The target is a heavy-metal-associated domain-containing protein from Sporomusaceae.

Target sequence: MSQQTVFTFTIEGMACNGCRSKAEKALQTVPGVALASVDLASKQARVEGNVSLPLLRQRIEDLGFTTLVQ

Starting antibody Fv, numbered sequentially along each chain: VH: QVQLVQSGPEVKKPGTSMKISCKASGFTLTNYAIQWVRQARGQRLEWIGWILPRSGITNYAQKFQERVTITRDMSTSTAYMELSSLRSEDTAVYYCAALTEEFYAYAYWGQGTLVTVSS VL: DIQMTQSPSSLSASVGDRVTITCRASQSVDDSLNWYQQKPGRAPKLLIYAASKLQSGVPSRFSGSGSGTDFTLTISSLQPEDFATYYCQQNWSDVFTFGQGTKLEIK

Structure prediction before any mutation:
């Protein structure tokens, strides 16, 4: 039985829909992610899955963006 | 109610700089990208650049990279665009716009600022 | 930079006509394509975003379609207030490029 956790964090440096799409796809490819969405207006990423937050943040930071956690 | 209000028209001499303000009224600059666009008389819309107000990160069209600076002041909810080394071909109406919308569907445009560059 | 090419550059039509305007990108922009209407002396007005989504307050006679490189704006029954210049813009990349515009005139 998989355990799911919901993570939200902010992605800074993202101004275009292509940037949003790339960030979203990068999160969706992380093993253990069930759902991932990135909102361009709020800059918020929301991820559901059995994953670690540091891995999610690293995948986004590898694209050249900055992540902030509330 | 919700609008972007730009500073008034300017007349400038070649070789000088101009700086336009764009104040958010009825909302606060947040994570919205603010873009700057210009249009010379009878010409197409020309994209200049954007700023992410929270971080201050910018990107400029290659054509303007050497002459444009986009900034903001979060305490006054105001974005700024400065263009240096003005030429007559810089005569245009300059717009600021927030293309980010509530539910991805909302955009605000400033009323435009005419900048005339003449000797 | 991604080049956006609109066709036609100008168009004459009568009230009630069905009008189509195309926009072609030099590389794929997925669905990151906006349409604007601009009347002389006025700021552009957003009509369509994400290729096909109608902006709030825009009449339903406006519709957008396409993805990738080829996009279409359609006005199903032209009204007098629709005579304007129309621009597409991509926001797929960090450099937001506009098409050259299509001027829609009354016949």
């Amino acid at each position: 039985m998989s355990q799911q956790t919901v993570f939200t964090f902010t992605i800074e440096g993202m101004a275009c829909n292509g940037c949003r799409s790339k960030a979203e796809k990068a999160l969706q490819t992380v093993p253990g992610v069930a759902l991932a969405s990135v909102d361009l207006a709020s800059k918020q990423a929301r991820v559901e899955g059995n994953v670690s937050l540091p891995l999610l943040r690293q995948r986004i930071e590898d694209l050249g963006f900055t992540t902030l956690v509330q | 109610q919700v609008q972007l209000v730009q500073s008034g028209p300017e007349v400038k001499k070649p070789g000088t700089s101009m700086k336009i303000s764009c104040k958010a009224s009825g909302f606060t600059l947040t994570n919205y990208a603010i873009q700057w666009v210009r249009q010379a008389r009878g010409q197409r819309l020309e994209w200049i650049g954007w700023i992410l107000p929270r971080s201050g990160i910018t990107n400029y069209a290659q054509k303007f990279q050497e002459r444009v600076t986009i900034t903001r002041d979060m305490s006054t909810s105001t974005a700024y665009m400065e263009l240096s080394s003005l030429r007559s071909e810089d005569t245009a109406v300059y717009y600021c716009a927030a293309l980010t919308e509530e539910f991805y569907a909302y955009a605000y445009w400033g009323q435009g600022t005419l900048v005339t560059v003449s000797s | 930079d991604i080049q956006m090419t609109q066709s036609p550059s100008s168009l004459s039509a009568s009230v009630g006509d069905r009008v189509t305007i195309t926009c072609r990108a030099s590389q794929s922009v997925d669905d990151s394509l906006n349409w604007y209407q601009q009347k002389p002396g006025r700021a552009p007005k957003l009509l369509i975003y994400a290729a096909s989504k109608l902006q709030s307050g825009v009449p339903s006679r406006f519709s957008g379609s396409g993805s990738g490189t080829d996009f279409t704006l359609t006005i199903s029954s032209l009204q007098p207030e629709d005579f304007a210049t129309y621009y597409c813009q991509q926001n797929w990349s960090d450099v937001f490029t506009f098409g050259q515009g299509t001027k829609l005139e009354i016949k």

All structures and changes in binding described here are predictions, not measurements.

## Round 1

The starting design is the first template. Heavy p.Ile57Tyr replaces a CDR-H2 residue that only grazes target Gly13. Taken on its own, the replacement appears to disfavor predicted binding, and the template stays. No reliable pose emerges, so contacts cannot explain the result, although the ring may be too bulky here.

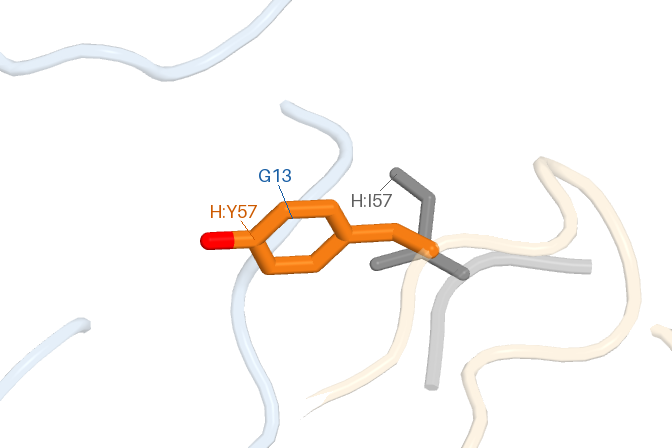
Heavy p.Ile57Tyr beside target Gly13, with the old side chain gray, the new one orange and target residues blue. These views use one predicted model apiece and draw its polar contacts as dashes; only those that persist from model to model count as bonds in the text.

## Round 2

This round combines heavy p.Ser55Met/p.Leu99Ala with light p.Ser93Asp. Heavy Ser55 in CDR-H2 brushes target Glu12, heavy Leu99 in CDR-H3 has no lasting contact, and light Ser93 in CDR-L3 brushes target Cys16. The variant gives a predicted affinity gain and becomes the template.

Heavy Met55 lies against target Glu12, plausibly helped by its longer reach, while the other two positions gain no contacts. The pose shifts: heavy Tyr104 leaves target Asp39, meets Ala15 and hydrogen-bonds to the Met14 backbone. Light Ser32 loses its hydrogen bond to target Asn17, and heavy Arg54 nears the like-charged target Lys43. No single replacement can be credited.

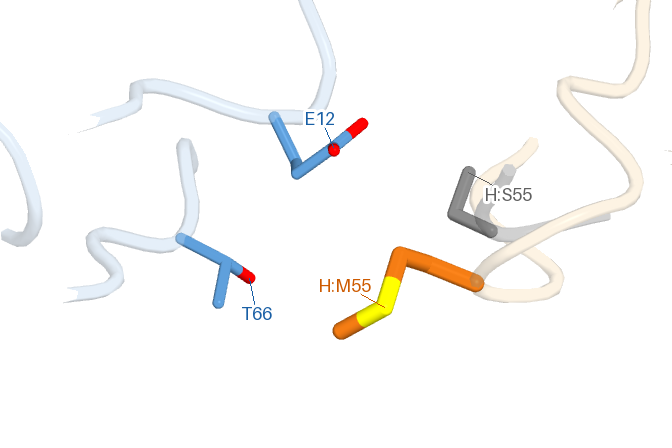
Heavy p.Ser55Met with target Glu12 and Thr66.

## Round 3

Heavy p.Tyr104Phe removes a hydroxyl from CDR-H3. The tyrosine hydrogen-bonds to target Lys43 and the Met14 backbone, and rests against Ala15 and Leu40. In terms of predicted binding, this is neither a gain nor a loss, and the template is unchanged.

The hydrogen bonds disappear, but the ring adds target Cys16 to its contacts, and light Ser32 and Asn91 gain contacts with target Asn17. These changes may roughly cancel.

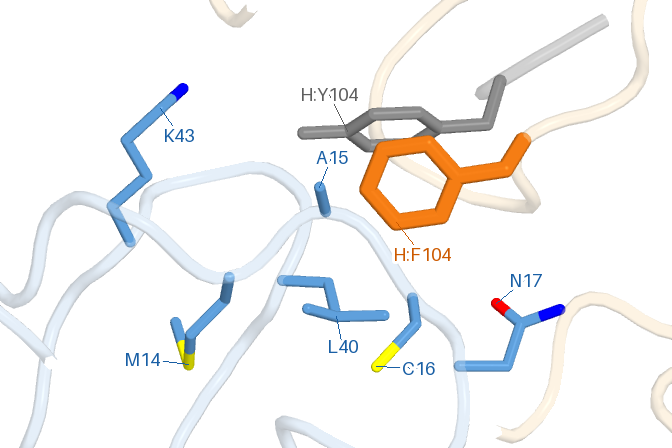
Heavy p.Tyr104Phe among target Met14, Ala15, Cys16, Asn17, Leu40 and Lys43.

## Round 4

Light p.Asp94Leu replaces a CDR-L3 residue in marginal contact with target Cys16, Cys19 and Lys22. In the modelled complex, this is an affinity-enhancing change, and it is carried forward.

Light Leu94 settles against target Cys16, Cys19, Gly64 and Phe65. This largely nonpolar patch probably suits leucine better than a carboxylate, which is costly to strip of water. Light Ser32 also regains its hydrogen bond to target Asn17, and the backbone of light Trp92 bonds to target Lys22.

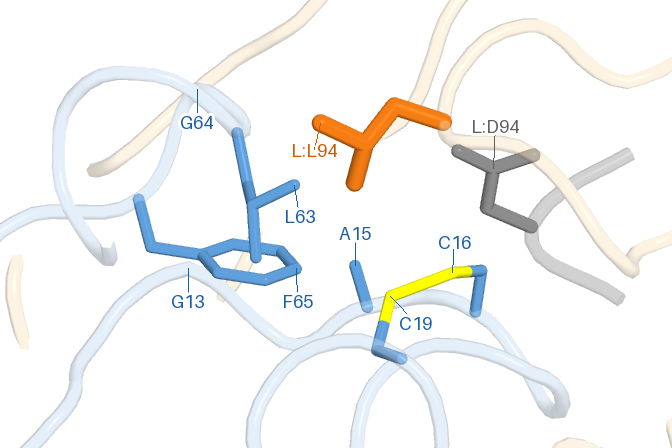
Light p.Asp94Leu among target Gly13, Ala15, Cys16, Cys19, Leu63, Gly64 and Phe65.

## Round 5

Heavy p.Tyr104Phe is paired with light p.Leu94Trp/p.Phe96Val. Heavy Tyr104 bonds to the target Met14 backbone and touches Ala15, Cys16 and Leu40. Light Leu94 covers the nonpolar patch, and light Phe96, also in CDR-L3, touches target Cys16. Taken together, the replacements appear to disfavor predicted binding and are discarded.

Heavy Phe104 keeps the packing without the hydrogen bond. Light Trp94 bonds to the target Gly13 backbone and reaches Ala15 but gives up Cys19. Light Val96 makes no lasting contact, and light Trp92 loses target Lys22. Since the heavy replacement was neutral alone, the light pair is the likelier cause.

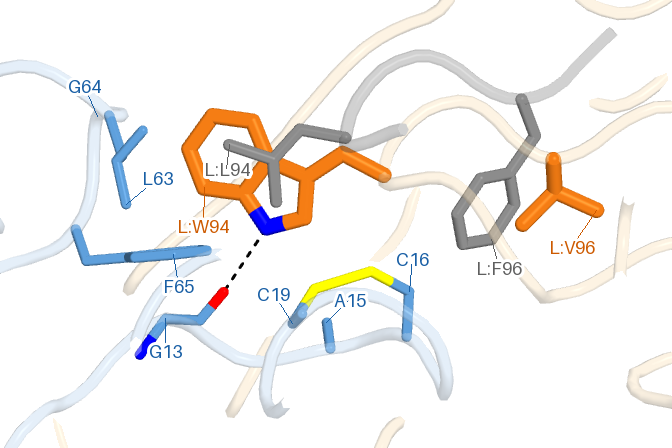
Light p.Leu94Trp/p.Phe96Val among target Gly13, Ala15, Cys16, Cys19, Leu63, Gly64 and Phe65.

## Round 6

Heavy p.Phe103Tyr adds a hydroxyl to a CDR-H3 ring that skims target Asn17. The prediction is affinity parity, so the template stays. Tyrosine makes the same faint contact, and its hydroxyl apparently finds no target partner.

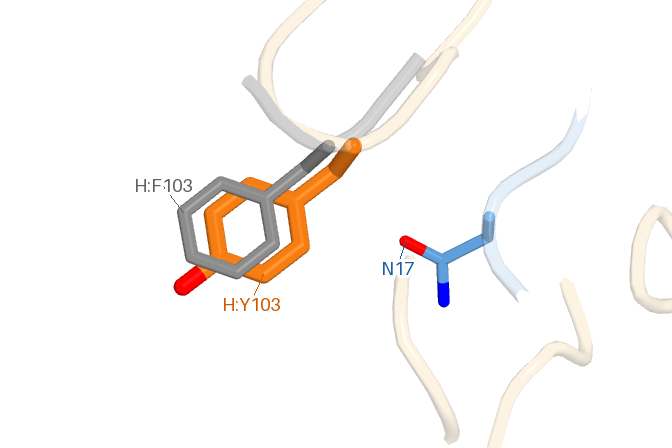
Heavy p.Phe103Tyr beside target Asn17.

## Round 7

Heavy p.Tyr104Phe is tested alone again, now with light Leu94 present. Here the tyrosine bonds to the target Met14 backbone and touches Ala15, Cys16 and Leu40. In terms of predicted binding, the variant improves on the template and succeeds it.

Heavy Phe104 lies against target Ala15, Cys16 and Asn17. Unlike in round 3, there is no hydrogen bond to target Lys43 to give up, which may make the hydroxyl cheaper to remove. The value of a replacement can depend on its background.

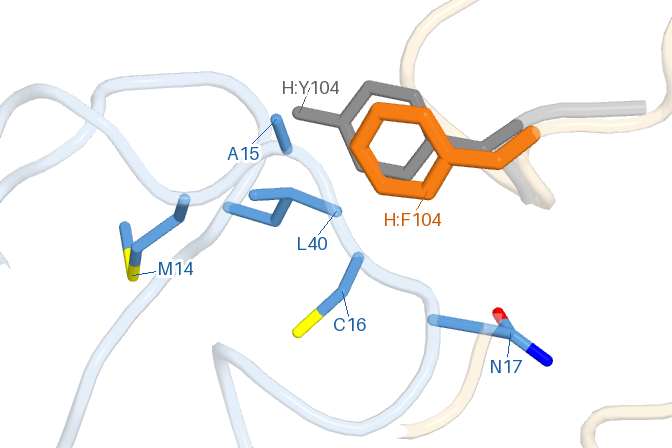
Heavy p.Tyr104Phe among target Met14, Ala15, Cys16, Asn17 and Leu40.

## Round 8

Heavy p.Leu52Ile/p.Phe104Met is combined with light p.Leu94Val. Heavy Leu52 in CDR-H2 touches target Gly13 and Ala15, heavy Phe104 touches Ala15, Cys16 and Asn17, and light Leu94 covers the nonpolar patch. The combination is predicted to be strongly affinity-reducing and is dropped.

No dependable pose is found. All three side chains remain hydrophobic, which suggests that shape matters, but their effects cannot be separated.

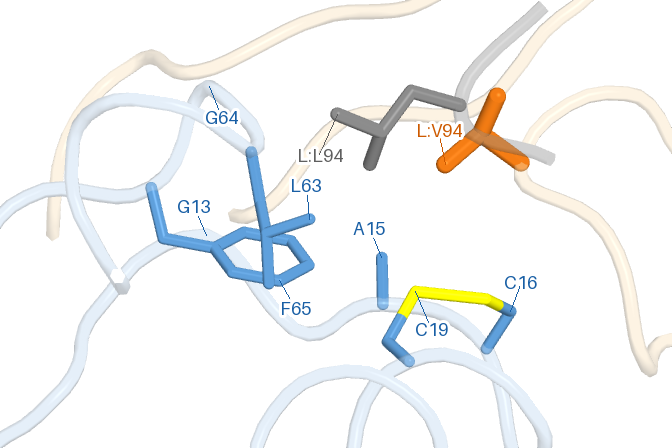
Light p.Leu94Val among target Gly13, Ala15, Cys16, Cys19, Leu63, Gly64 and Phe65.

## Round 9

This round joins heavy p.Thr100Phe/p.Phe104Leu to light p.Asp93Ser. Heavy Thr100 in CDR-H3 has no lasting contact, heavy Phe104 rests on target Ala15, Cys16 and Asn17, and light Asp93 now forms a salt bridge with target Lys22. Together, the replacements appear to disfavor predicted binding strongly, and the template stands.

The model cannot place the variant with confidence. The lost ring, the lost charge or the added bulk could each contribute.

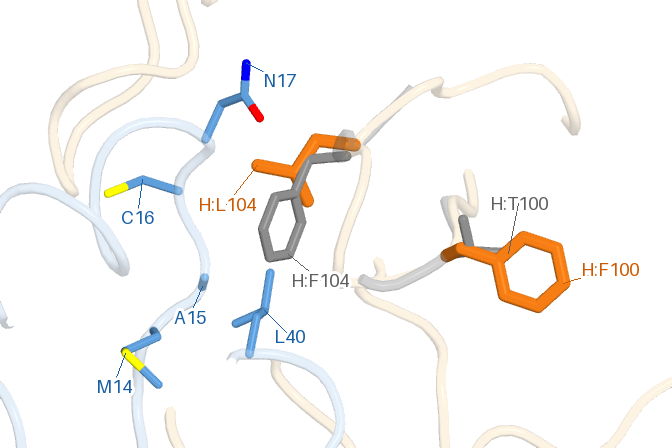
Heavy p.Thr100Phe/p.Phe104Leu, overlaid on the template's pose, with target Met14, Ala15, Cys16, Asn17 and Leu40.

## Round 10

Heavy p.Leu52Thr/p.Ile57Met accompanies light p.Phe96Tyr. Heavy Leu52 touches target Gly13 and Ala15, heavy Ile57 now lies against Glu12 and Gly13, and light Phe96 touches Cys16. The variant shows a large predicted affinity loss and is set aside.

The binder docks differently: heavy Thr52 hydrogen-bonds to target Asp62, heavy Met57 meets target Arg59, and light Tyr96 meets target Lys22. Weaker packing around target Gly13 may have released the original pose.

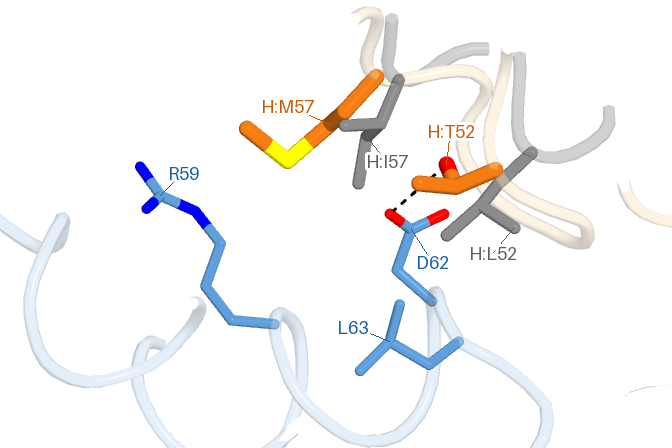
Heavy p.Leu52Thr/p.Ile57Met, with the template overlaid on the variant's pose, near target Arg59, Asp62 and Leu63.

## Round 11

Light p.Phe96Tyr is now tested alone, altering the ring that touches target Cys16. Predicted binding is neither better nor worse, and the template is kept.

The tyrosine trades that packing for a hydrogen bond to the target Ala15 backbone, apparently an even exchange. This points to the heavy replacements as the likely source of the loss in round 10.

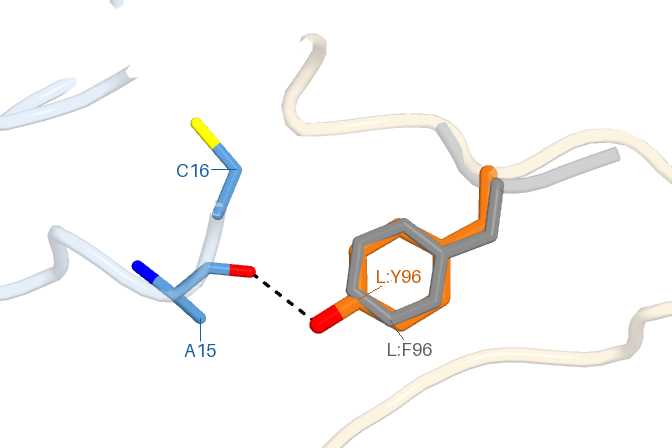
Light p.Phe96Tyr beside target Ala15 and Cys16.

## Round 12

Light p.Asp93Ile puts a branched hydrocarbon in place of the carboxylate paired with target Lys22. In the modelled complex, the change is strongly affinity-reducing, and it is not kept.

The binder adopts another pose, with light Ile93 against target Leu63. The salt bridge probably helps hold CDR-L3 in register, a role isoleucine cannot fill.

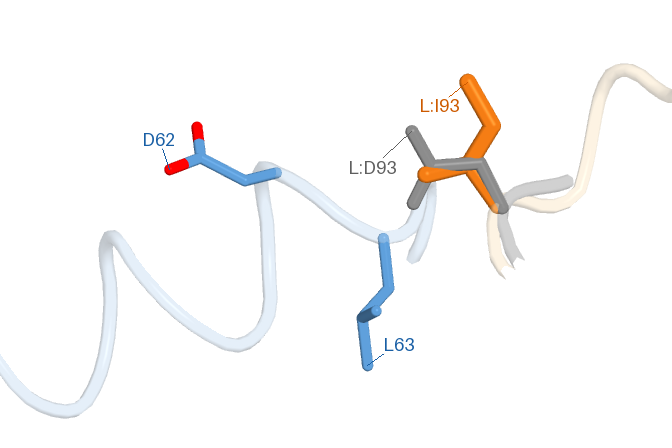
Light p.Asp93Ile, with the template overlaid on the variant's pose, near target Asp62 and Leu63.

## Round 13

Light p.Leu94Met exchanges the leucine on target Cys16, Cys19, Gly64 and Phe65 for an unbranched side chain of similar size. On its own, it appears to disfavor predicted binding strongly, so leucine stays.

Methionine retains target Cys16 and Phe65 but loses Cys19 and Gly64, while heavy Phe104 loses target Asn17. Leucine's compact branch probably fits better, although these contacts only partly explain so large a loss.

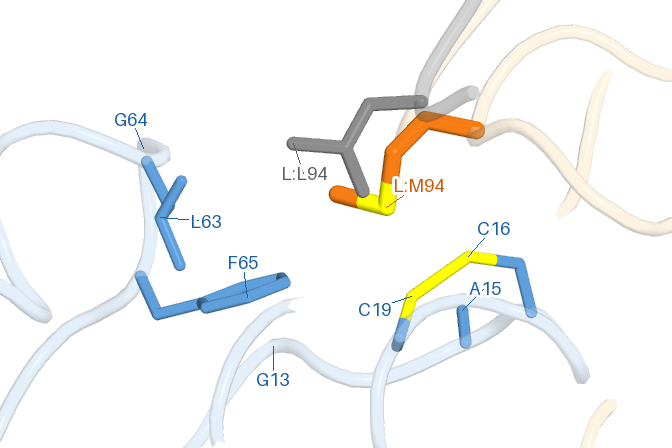
Light p.Leu94Met among target Gly13, Ala15, Cys16, Cys19, Leu63, Gly64 and Phe65.

## Round 14

Light p.Asp93Tyr replaces the salt-bridge partner of target Lys22 with an aromatic residue. The prediction is a large affinity loss, and the template remains.

The pose again differs, with light Tyr93 against target Asp62 and Leu63. That two such different uncharged residues both move the binder suggests that the missing charge matters.

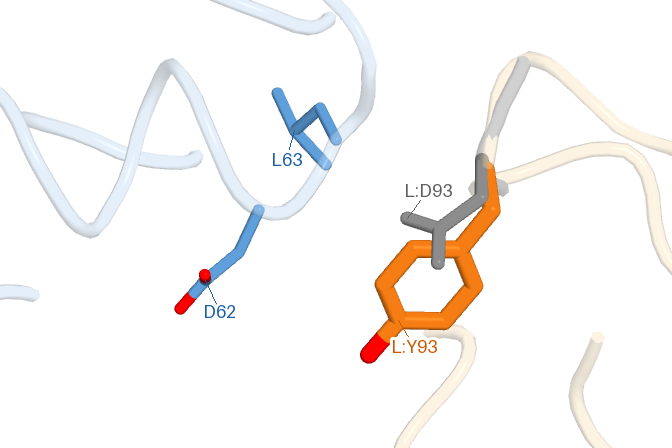
Light p.Asp93Tyr, with the template overlaid on the variant's pose, near target Asp62 and Leu63.

## Round 15

Heavy p.Ile57Pro/p.Glu102Gln is combined with light p.Asp31Asn. Heavy Ile57 lies against target Glu12 and Gly13. Heavy Glu102 in CDR-H3 grazes target Asn17 and Leu40, and light Asp31 in CDR-L1 grazes Asn17. In terms of predicted binding, this is a large step backward, and it is abandoned.

No trustworthy pose results. Proline may distort CDR-H2, and the two amides remove negative charge, but neither explanation is tested separately.

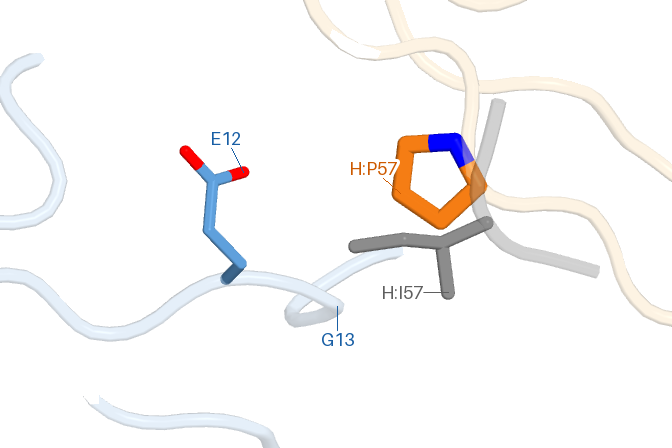
Heavy p.Ile57Pro beside target Glu12 and Gly13.

## Round 16

Heavy p.Leu52Thr comes with light p.Asn91Trp/p.Asp93Val. Heavy Leu52 touches target Gly13 and Ala15. In CDR-L3, light Asn91 shares a backbone-to-backbone hydrogen bond with target Asn17, and light Asp93 pairs with target Lys22. The set is predicted to reduce affinity sharply, leaving the template in place.

The pose is unresolved. Losing light Asp93 could suffice, judging by rounds 12 and 14, so little can be inferred about the other replacements.

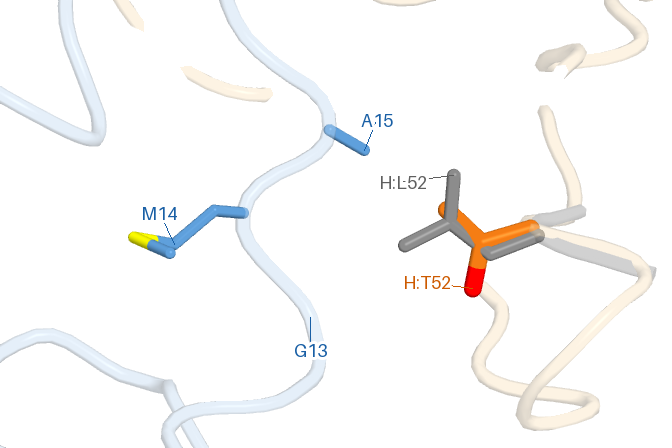
Heavy p.Leu52Thr, overlaid on the template's pose, with target Gly13, Met14 and Ala15.

## Round 17

Heavy p.Leu52Asp/p.Phe103Gly is joined by light p.Leu94Asp. Heavy Leu52 rests on target Gly13 and Ala15, heavy Phe103 skims Asn17, and light Leu94 covers the nonpolar patch. Taken together, these appear to disfavor predicted binding strongly, and none is retained.

No credible pose is obtained. The variant reverses round 4 and puts another carboxylate at a nonpolar contact, both probably costly, while glycine may loosen CDR-H3.

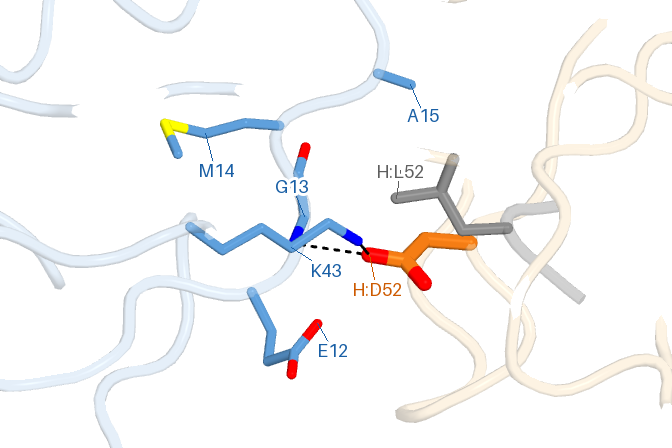
Heavy p.Leu52Asp among target Glu12, Gly13, Met14, Ala15 and Lys43.

## Round 18

Light p.Trp92Asp replaces a CDR-L3 tryptophan that lies against target Gly18 and Lys22 and hydrogen-bonds to Lys22 through its backbone. The variant gives a predicted affinity gain and becomes the template.

Light Asp92 keeps that bond, adds a backbone-to-backbone bond with target Gly18, and takes over the Lys22 salt bridge from light Asp93. Light Asp31 gains a hydrogen bond to target Asn17, while heavy Phe104 loses target Asn17 and light Leu94 loses target Cys16. Charge pairing at this helix seems to be worth more than the ring's packing.

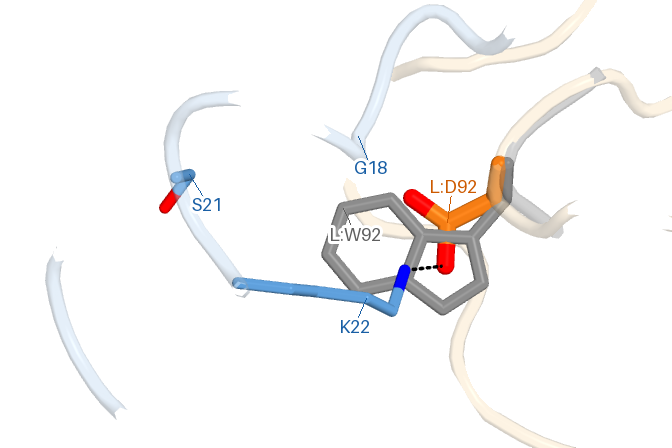
Light p.Trp92Asp with target Gly18, Ser21 and Lys22.

## What the predictions favor

The best design carries heavy p.Ser55Met/p.Leu99Ala/p.Tyr104Phe and light p.Trp92Asp/p.Ser93Asp/p.Asp94Leu. It is predicted to bind far better than the starting design, with a confidently modelled interface.

Final sequence: VH: QVQLVQSGPEVKKPGTSMKISCKASGFTLTNYAIQWVRQARGQRLEWIGWILPRMGITNYAQKFQERVTITRDMSTSTAYMELSSLRSEDTAVYYCAAATEEFFAYAYWGQGTLVTVSS VL: DIQMTQSPSSLSASVGDRVTITCRASQSVDDSLNWYQQKPGRAPKLLIYAASKLQSGVPSRFSGSGSGTDFTLTISSLQPEDFATYYCQQNDDLVFTFGQGTKLEIK

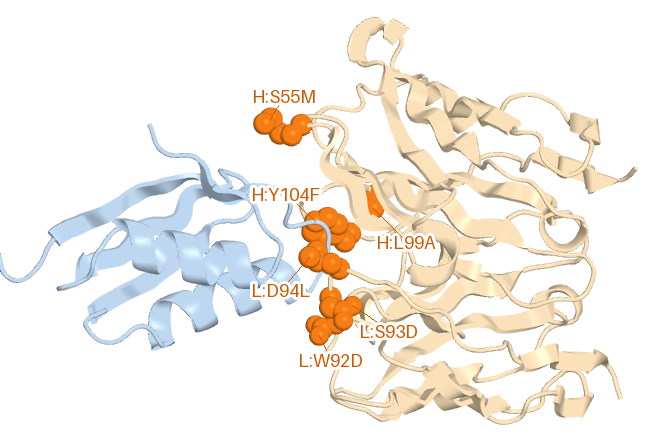
The final complex, with the target pale blue, the binder pale orange and side chains that differ from the start as orange spheres.

The predictions favor nonpolar cover for the target loop from Gly13 to Cys16, supplied by heavy Trp50, Leu52, Ile57 and Phe104 and by light Phe96, where tyrosine does about as well. Heavy Met55 adds packing against target Glu12. Beside target Gly64 and Phe65, light position 94 favors leucine over aspartate or methionine.

Polar partners surround this packing. Target Asn17 hydrogen-bonds with light Asp31, Ser32 and the Asn91 backbone. Target Lys22 favors a carboxylate in CDR-L3, finally light Asp92, while target Glu12 pairs with heavy Arg54 and target Lys43 with heavy Glu101.

The predictions argue against tyrosine at heavy 57 and against leaving target Lys22 without an acidic partner. Replacing heavy Leu52, or putting a nonaromatic residue at heavy 104, also fares poorly, though only in combinations, so those cautions are less certain.